Nanobody design against a PIN domain-containing protein from Alphaproteobacteria

Target sequence: MASKPPVAVYDACVLYPFHLRNVLIQCAFDGLVEARWTDDIHDEWIRNLAANTQALPIERLIATRNRMKAVLPDADVSDYHRLIRNLRLPDLDDRHVLAAAIAGKASLIVTWNLRDFPGKRPCFLRCNQPVSG

Starting nanobody, numbered sequentially along the chain: QVKLEESGGGSVQAGGSLRLSCAASGHIYSNDVFGWFRQVPGKEREGVARINDDFGLIWYADSVRDRFTISQDNAKNTVYLQMNSLKLEDTAIYYCTLSKGAYRDRTGRVAVWGQGTQVTVSS

Structure prediction before any mutation:
């Protein structure tokens, strides 16, 4: 495979749903995308899921995060916090995701938040290989 | 220290099938990724398939998709590559591999290589 896949930050909102998270991990495992994420992104989806779903102990969610990081070891982005203060976005909580994209040299942010990707549909539409089901 | 031992290579006519096996000894972790690479003499090793069974993740190179199937039997610490509809271009040395996490398409993340098993497809 000669061409390089796009580099994409996975926002917390697309990692929150179980089935979408699995599809996104598979896309990265396939080499269709170079996934990126941060500890702040993981903390956000874990915190929200633990608060909204009593059947999921936080220990299981932390274990899931650790498995994700281990199977995609190149995905972790660090050293992005100094970029945050120069970013102007409508929601201050979205600044860390954009900063992560800059620091991780990502060309895409996969998110439901339309303010980060103007348009009508989820911004992750570029998984190039067909997914059954 | 993990060791990988391939078997099942050999000669077959085009259109035929072979099943490669790779027995792993040592400690296997749930995040380990097993794979198969192949090498045609004079060319670089290329990825053929990889699997992480714990996450249910499987990848195939485009050249083998729909013809090859990778599977893992955790009870036997064994990984298989079922190769169907074999073509002359599938002739290569096939290596079982283990890595700590997914590798994109580079050999530099492979932690363990098997010794290799020859597959020869003839007309």
């Amino acid at each position: 495979m000669a061409s390089k896949p796009p580099v994409a930050v996975y926002d917390a909102c697309v990692l929150y749903p179980f089935h979408l998270r699995n599809v996104l991990i598979q896309c990265a495992f396939d080499g269709l995308v170079e996934a990126r994420w941060t500890d702040d992104i993981h903390d956000e989806w874990i915190r929200n899921l633990a608060a909204n779903t009593q059947a999921l102990p936080i220990e299981r969610l932390i274990a899931t995060r650790n498995r994700m990081k281990a199977v995609l070891p190149d995905a972790d982005v660090s050293d992005y916090h100094r970029l945050i203060r120069n970013l102007r976005l409508p929601d201050l909580d979205d600044r860390h995701v954009l900063a992560a994209a800059i620091a991780g040299k990502a060309s895409l942010i996969v998110t439901w938040n339309l303010r980060d990707f103007p348009g009508k549909r989820p911004c992750f539409l570029r998984c190039n290989q067909p997914v059954s089901g | 220290q993990v060791k990988l031992e391939e078997s099942g290579g050999g000669s077959v006519q085009a259109g035929g099938s072979l099943r490669l096996s790779c027995a792993a000894s040592g400690h296997i972790y749930s995040n380990d990724v097993f794979g198969w690479f192949r090498q045609v003499p004079g060319k670089e090793r290329e990825g053929v398939a990889r699997i992480n069974d714990d996450f249910g993740l499987i990848w195939y190179a485009d050249s083998v998709r729909d013809r090859f199937t990778i599977s893992q039997d955790n009870a036997k610490n064994t990984v298989y590559l079922q190769m169907n509809s074999l073509k002359l271009e599938d002739t290569a040395i096939y290596y079982c591999t283990l890595s700590k996490g997914a590798y994109r398409d580079r050999t530099g993340r492979v932690a363990v290589w098997g010794q290799g098993t020859q597959v020869t497809v003839s007309s």

All structures and binding changes here are computed by a model that assesses predicted interfaces, and none is measured.

The first design, Arg50Lys + Ala102Tyr, reduces predicted binding. In the starting nanobody both residues touch the target's Phe29, with Arg50 hydrogen bonding to its backbone and Ala102 making a backbone hydrogen bond to target Val71. The mutant cannot be placed reliably. Lysine may miss the bond, or tyrosine may be too large.

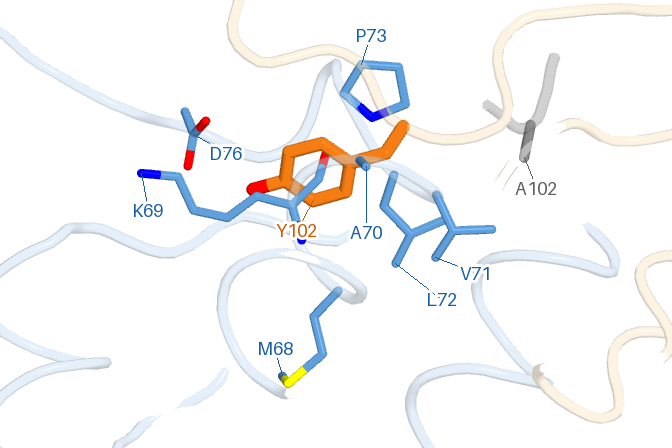
Ala102Tyr overlaid on the earlier pose near target Val71 and Pro73, with the old side chain gray, the new one orange and target residues blue. These views use one predicted model apiece and draw its polar contacts as dashes; the text goes by what most predictions agree on, which may be fewer bonds.

With Phe55Gln + Trp59Tyr, the modelled interaction gets weaker. Phe55 in CDR2 lies against the target's Ile25, Arg67, Met68 and Val71, while Trp59 covers Phe29 and Asp30. No dependable pose emerges, but polar glutamine seems a poor match for that largely hydrophobic patch.

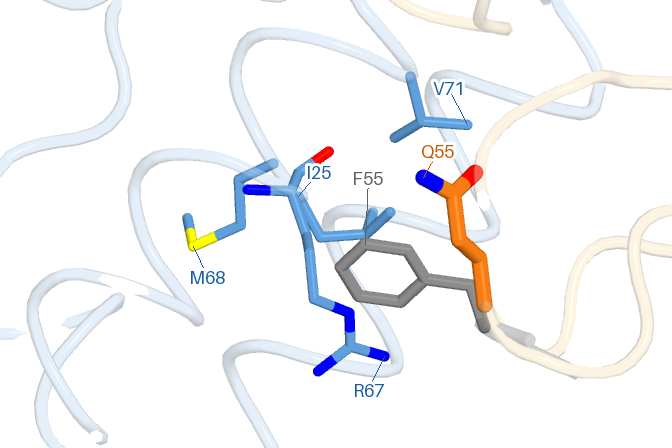
Phe55Gln overlaid on the earlier pose beside target Ile25, Arg67, Met68 and Val71.

Val33His + Leu57Ile lowers predicted binding. Val33 in CDR1 touches target Phe29, and Leu57 rests on Ile25, Gln26, Phe29 and Val71. The new placement is uncertain, and either the larger histidine or isoleucine's different branching could disturb this packing.

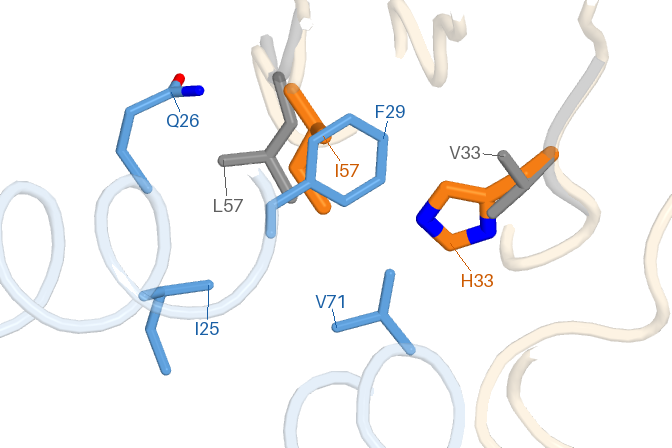
Val33His + Leu57Ile overlaid on the earlier pose around target Phe29 and Val71.

Asn31Thr + Tyr103Arg improves predicted binding. Thr31 keeps asparagine's contact with target Ala70 and also reaches Arg67. In CDR3, where Tyr103 has no steady partner, arginine lies against target Pro73 and forms a salt bridge with Asp74. The charge pair is a plausible contributor, though neither mutation is tested alone. This design becomes the running best.

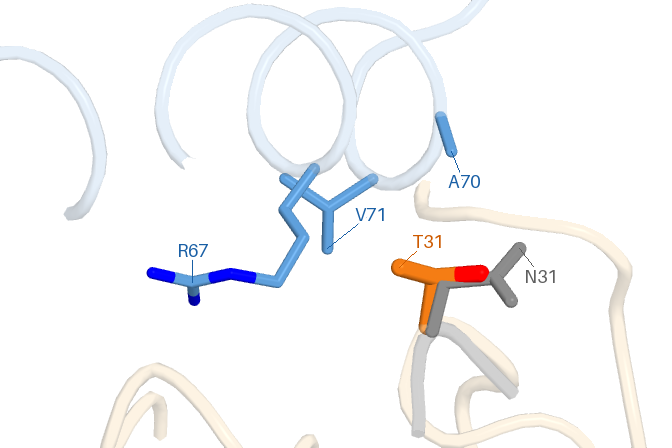
Asn31Thr beside target Arg67, Ala70 and Val71.

Trp59His makes the modelled interaction stronger. Both rings touch the target's Phe29 and Asp30, but tryptophan hydrogen bonds to the Asp30 backbone, whereas histidine bonds to the acidic side chain. A compact polar ring appears to suit this spot, even though the binder's Arg104 loses its salt bridge to target Glu34. His59 is carried forward.

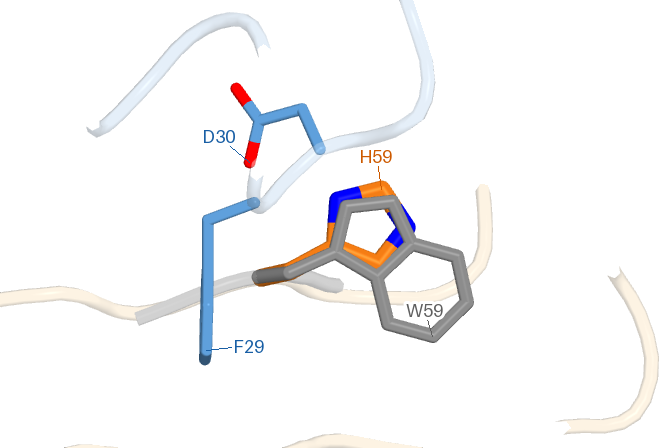
Trp59His next to target Phe29 and Asp30.

Predicted binding is reduced by Phe55Leu. Leucine still touches the target's Arg67 and Val71 but no longer reaches Ile25 or Met68. The binder's Leu57 picks up Val71, which apparently does not make up for the smaller side chain in this background.

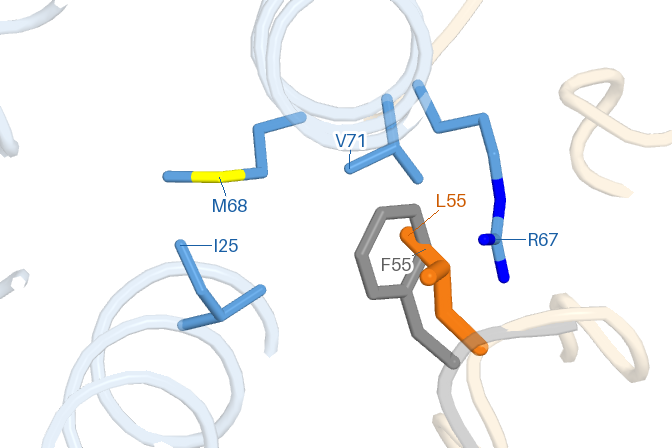
Phe55Leu among target Ile25, Arg67, Met68 and Val71.

Val33Ile + Phe55Leu leaves predicted binding about the same. Ile33 touches target Phe29 as valine does, Leu55 again gives up Ile25 and Met68, and the binder's Asn52 loses Val71. Isoleucine seems to offset the cost of Leu55, though no new contact shows how. Neither mutation is kept.

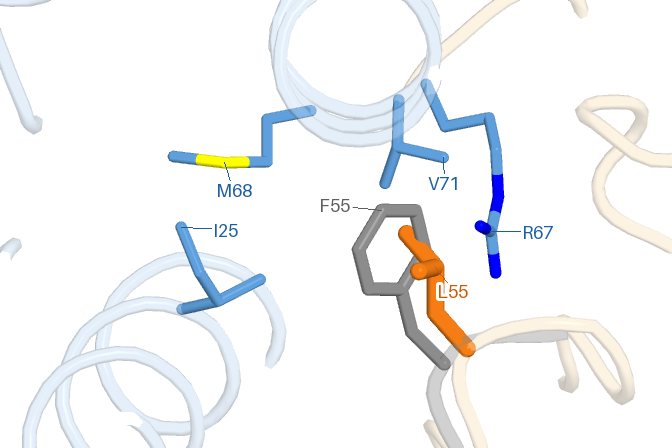
Phe55Leu, from the design with Val33Ile, near target Arg67 and Val71.

For Phe55Leu + Asp105Ala, the modelled interaction is weaker. Asp105 only grazes target Asp74, and alanine makes no lasting contact. Removing one of two nearby negative charges might be expected to help, but it does not overcome Leu55's reduced packing.

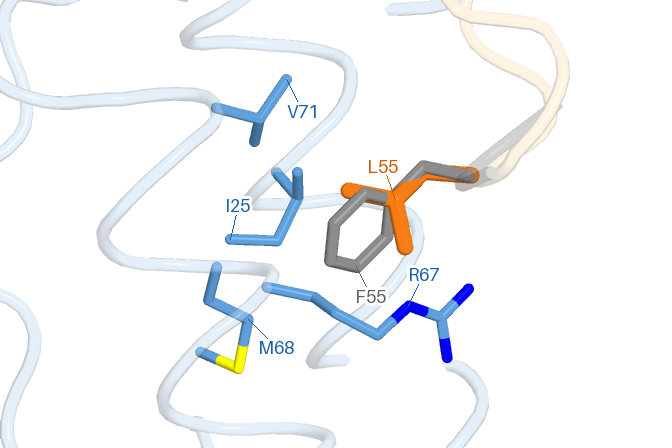
Phe55Leu, from the design with Asp105Ala, near target Ile25 and Met68.

Ile58Val + His59Tyr sharply reduces predicted binding. Val58 preserves the backbone hydrogen bond to target Gln26. Tyr59 still covers the target's Phe29 and Asp30 but lacks histidine's hydrogen bond, and the binder's Phe55 slips off Ile25. The missing bond is a likely factor, although valine may share the cost.

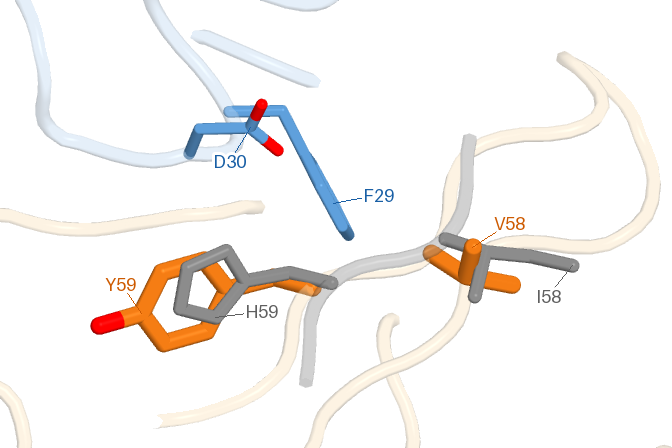
Ile58Val + His59Tyr with target Phe29 and Asp30.

The modelled interaction gets much weaker with Phe55Leu + Leu57Ala. In the running best, these residues together cover the target's Ile25, Gln26, Phe29, Arg67, Met68 and Val71. The model finds no convincing pose, perhaps because shrinking both removes too much hydrophobic surface.

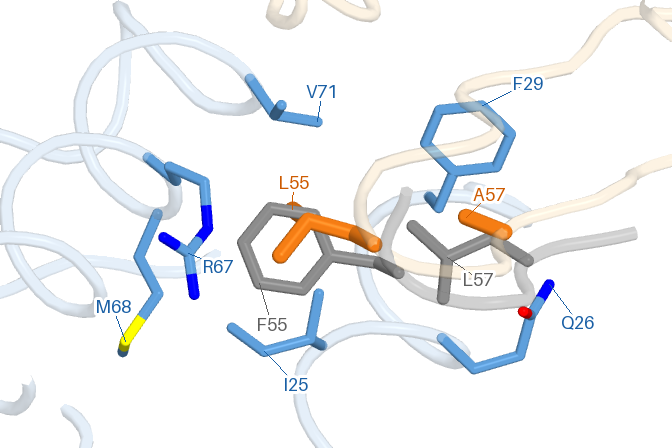
Phe55Leu + Leu57Ala facing target Ile25, Phe29, Met68 and Val71.

Leu57Phe + His59Arg brings a large drop in predicted binding. Both original residues touch target Phe29, and His59 also bonds to Asp30. Arginine could in principle pair with that aspartate, but the pose is unreliable. Either larger side chain may crowd the site.

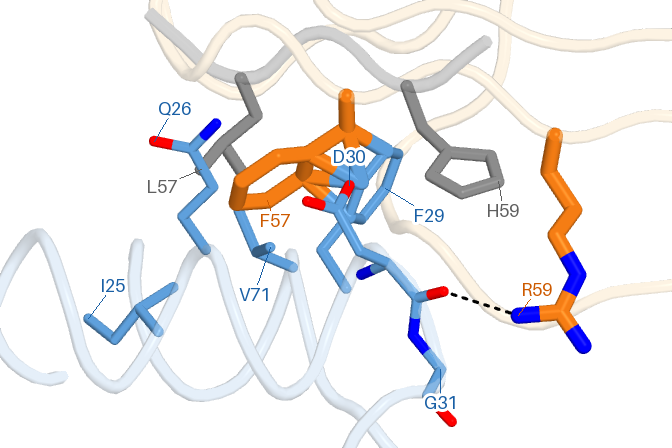
Leu57Phe + His59Arg near target Gln26, Phe29 and Asp30.

With Asn52Arg + Leu57Asn, predicted binding is greatly reduced. Asn52 sits against target Val71, and Leu57 against Ile25, Gln26 and Phe29. The mutant has no well-defined placement, consistent with a long charged residue and a polar amide fitting badly on a mostly nonpolar surface.

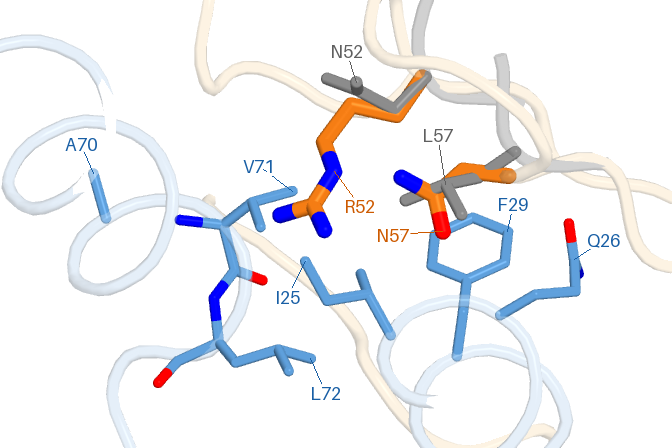
Asn52Arg + Leu57Asn overlaid on the earlier pose near target Ile25, Phe29 and Val71.

Phe55Leu + Val110Gly strengthens the modelled interaction. As with Phe55Leu alone, Leu55 touches only the target's Arg67 and Val71, while the binder's Leu57 gains Val71. Since that single mutation is unfavorable, the difference points to Gly110. Neither valine nor glycine there steadily touches the target, so the contacts offer no explanation, though glycine might let CDR3 settle differently. Both mutations enter the running best.

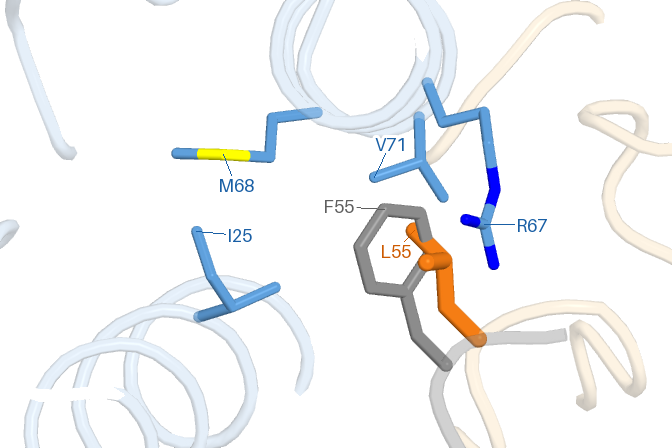
Phe55Leu, from the design with Val110Gly, among target Ile25, Arg67, Met68 and Val71.

Gly101Val + Arg103Asn makes the modelled interaction far weaker. Gly101 brushes the target's Ala70, Val71 and Pro73, where valine may lack room, and neutral asparagine cannot reproduce Arg103's salt bridge to Asp74. Without a trustworthy pose, both explanations remain open.

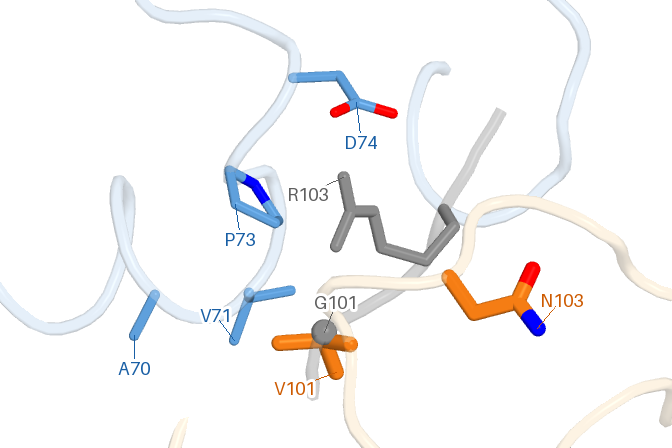
Gly101Val + Arg103Asn beside target Ala70, Val71, Pro73 and Asp74.

Predicted binding is essentially unchanged by Val33Ile + Ser99Ala. Ile33 stays on target Phe29, and position 99 has no steady contact either way. Target Val71 trades the binder's Asn52 and Leu57 for Thr31, and the binder's Arg106 gains a hydrogen bond to the Phe29 backbone. These shifts seem to cancel, and the running best stands.

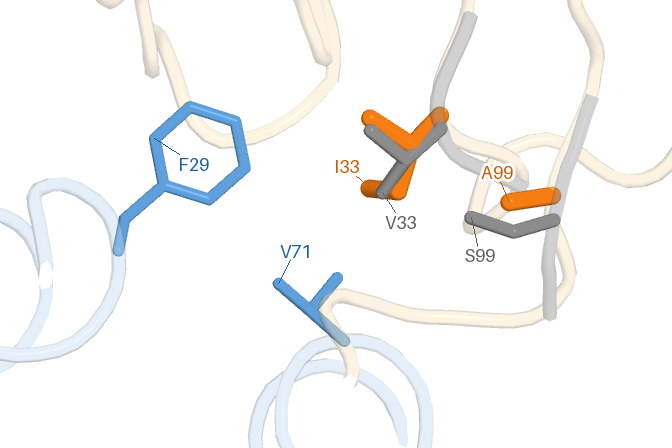
Val33Ile + Ser99Ala with target Phe29 and Val71.

Val33Ile alone also leaves the modelled interaction about level. The contact with target Phe29 persists, and Val71 makes the same exchange of partners. The extra carbon appears to be tolerated without benefit in this background, so Val33 stays.

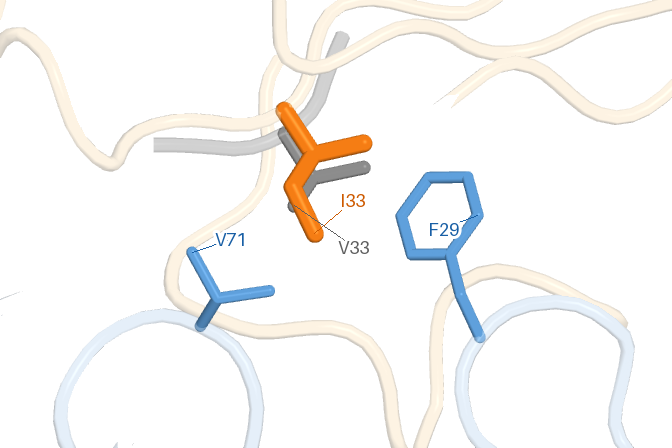
Val33Ile near target Phe29 and Val71.

Ile58Thr reduces predicted binding. Threonine keeps the backbone hydrogen bond to target Gln26, and the binder's Asn52 even gains Phe29, so the contacts do not explain the loss. Isoleucine may help support the shape of CDR2.

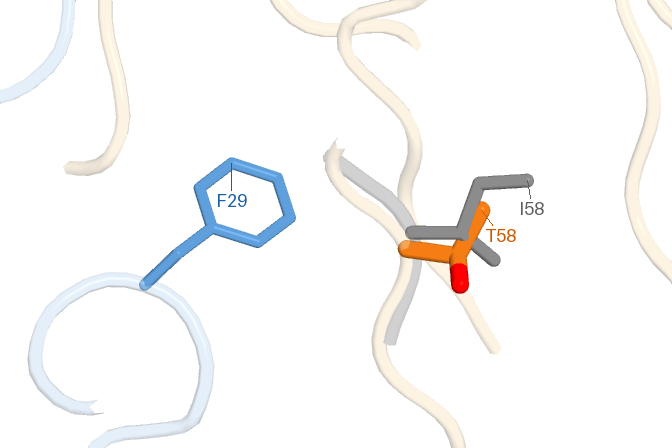
Ile58Thr with target Phe29.

The best design overall carries Asn31Thr + Phe55Leu + Trp59His + Tyr103Arg + Val110Gly. Its predicted binding is much improved over the start, and the modelled interface is of moderate confidence.

Final sequence: QVKLEESGGGSVQAGGSLRLSCAASGHIYSTDVFGWFRQVPGKEREGVARINDDLGLIHYADSVRDRFTISQDNAKNTVYLQMNSLKLEDTAIYYCTLSKGARRDRTGRGAVWGQGTQVTVSS

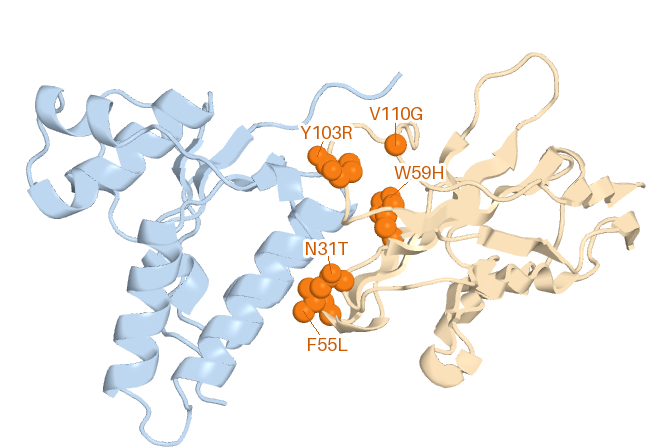
The final complex, with the target pale blue, the binder pale orange and side chains that differ from the start as orange spheres.

The predictions favor a binder that fits closely around the target's helical Phe29 and Val71. Binder Val33, Arg50, Leu57, His59 and Ala102 surround Phe29, while Asn52, Leu55 and Leu57 meet Val71. Position 33 accepts valine or isoleucine, and position 57 does best as leucine, although every alternative there comes with a second mutation. Position 55 appears to need a hydrophobic side chain, with leucine coming out ahead only alongside Gly110.

Around this core, the predictions favor polar partners: His59 for target Asp30, Asp54 for target Arg67, and Arg103 for target Asp74, with Thr31 lying against the target's Arg67 and Ala70. Binder Ile58 and Ala102 add backbone hydrogen bonds to target Gln26 and Val71, and isoleucine is preferred at 58 even though valine and threonine keep the bond.

The changes to avoid, judged mostly from paired mutations, are polar residues at binder positions 55 and 57, a much smaller or larger side chain at 57, added bulk at 52, 101 or 102, tyrosine or arginine at 59, and loss of the positive charge at 103.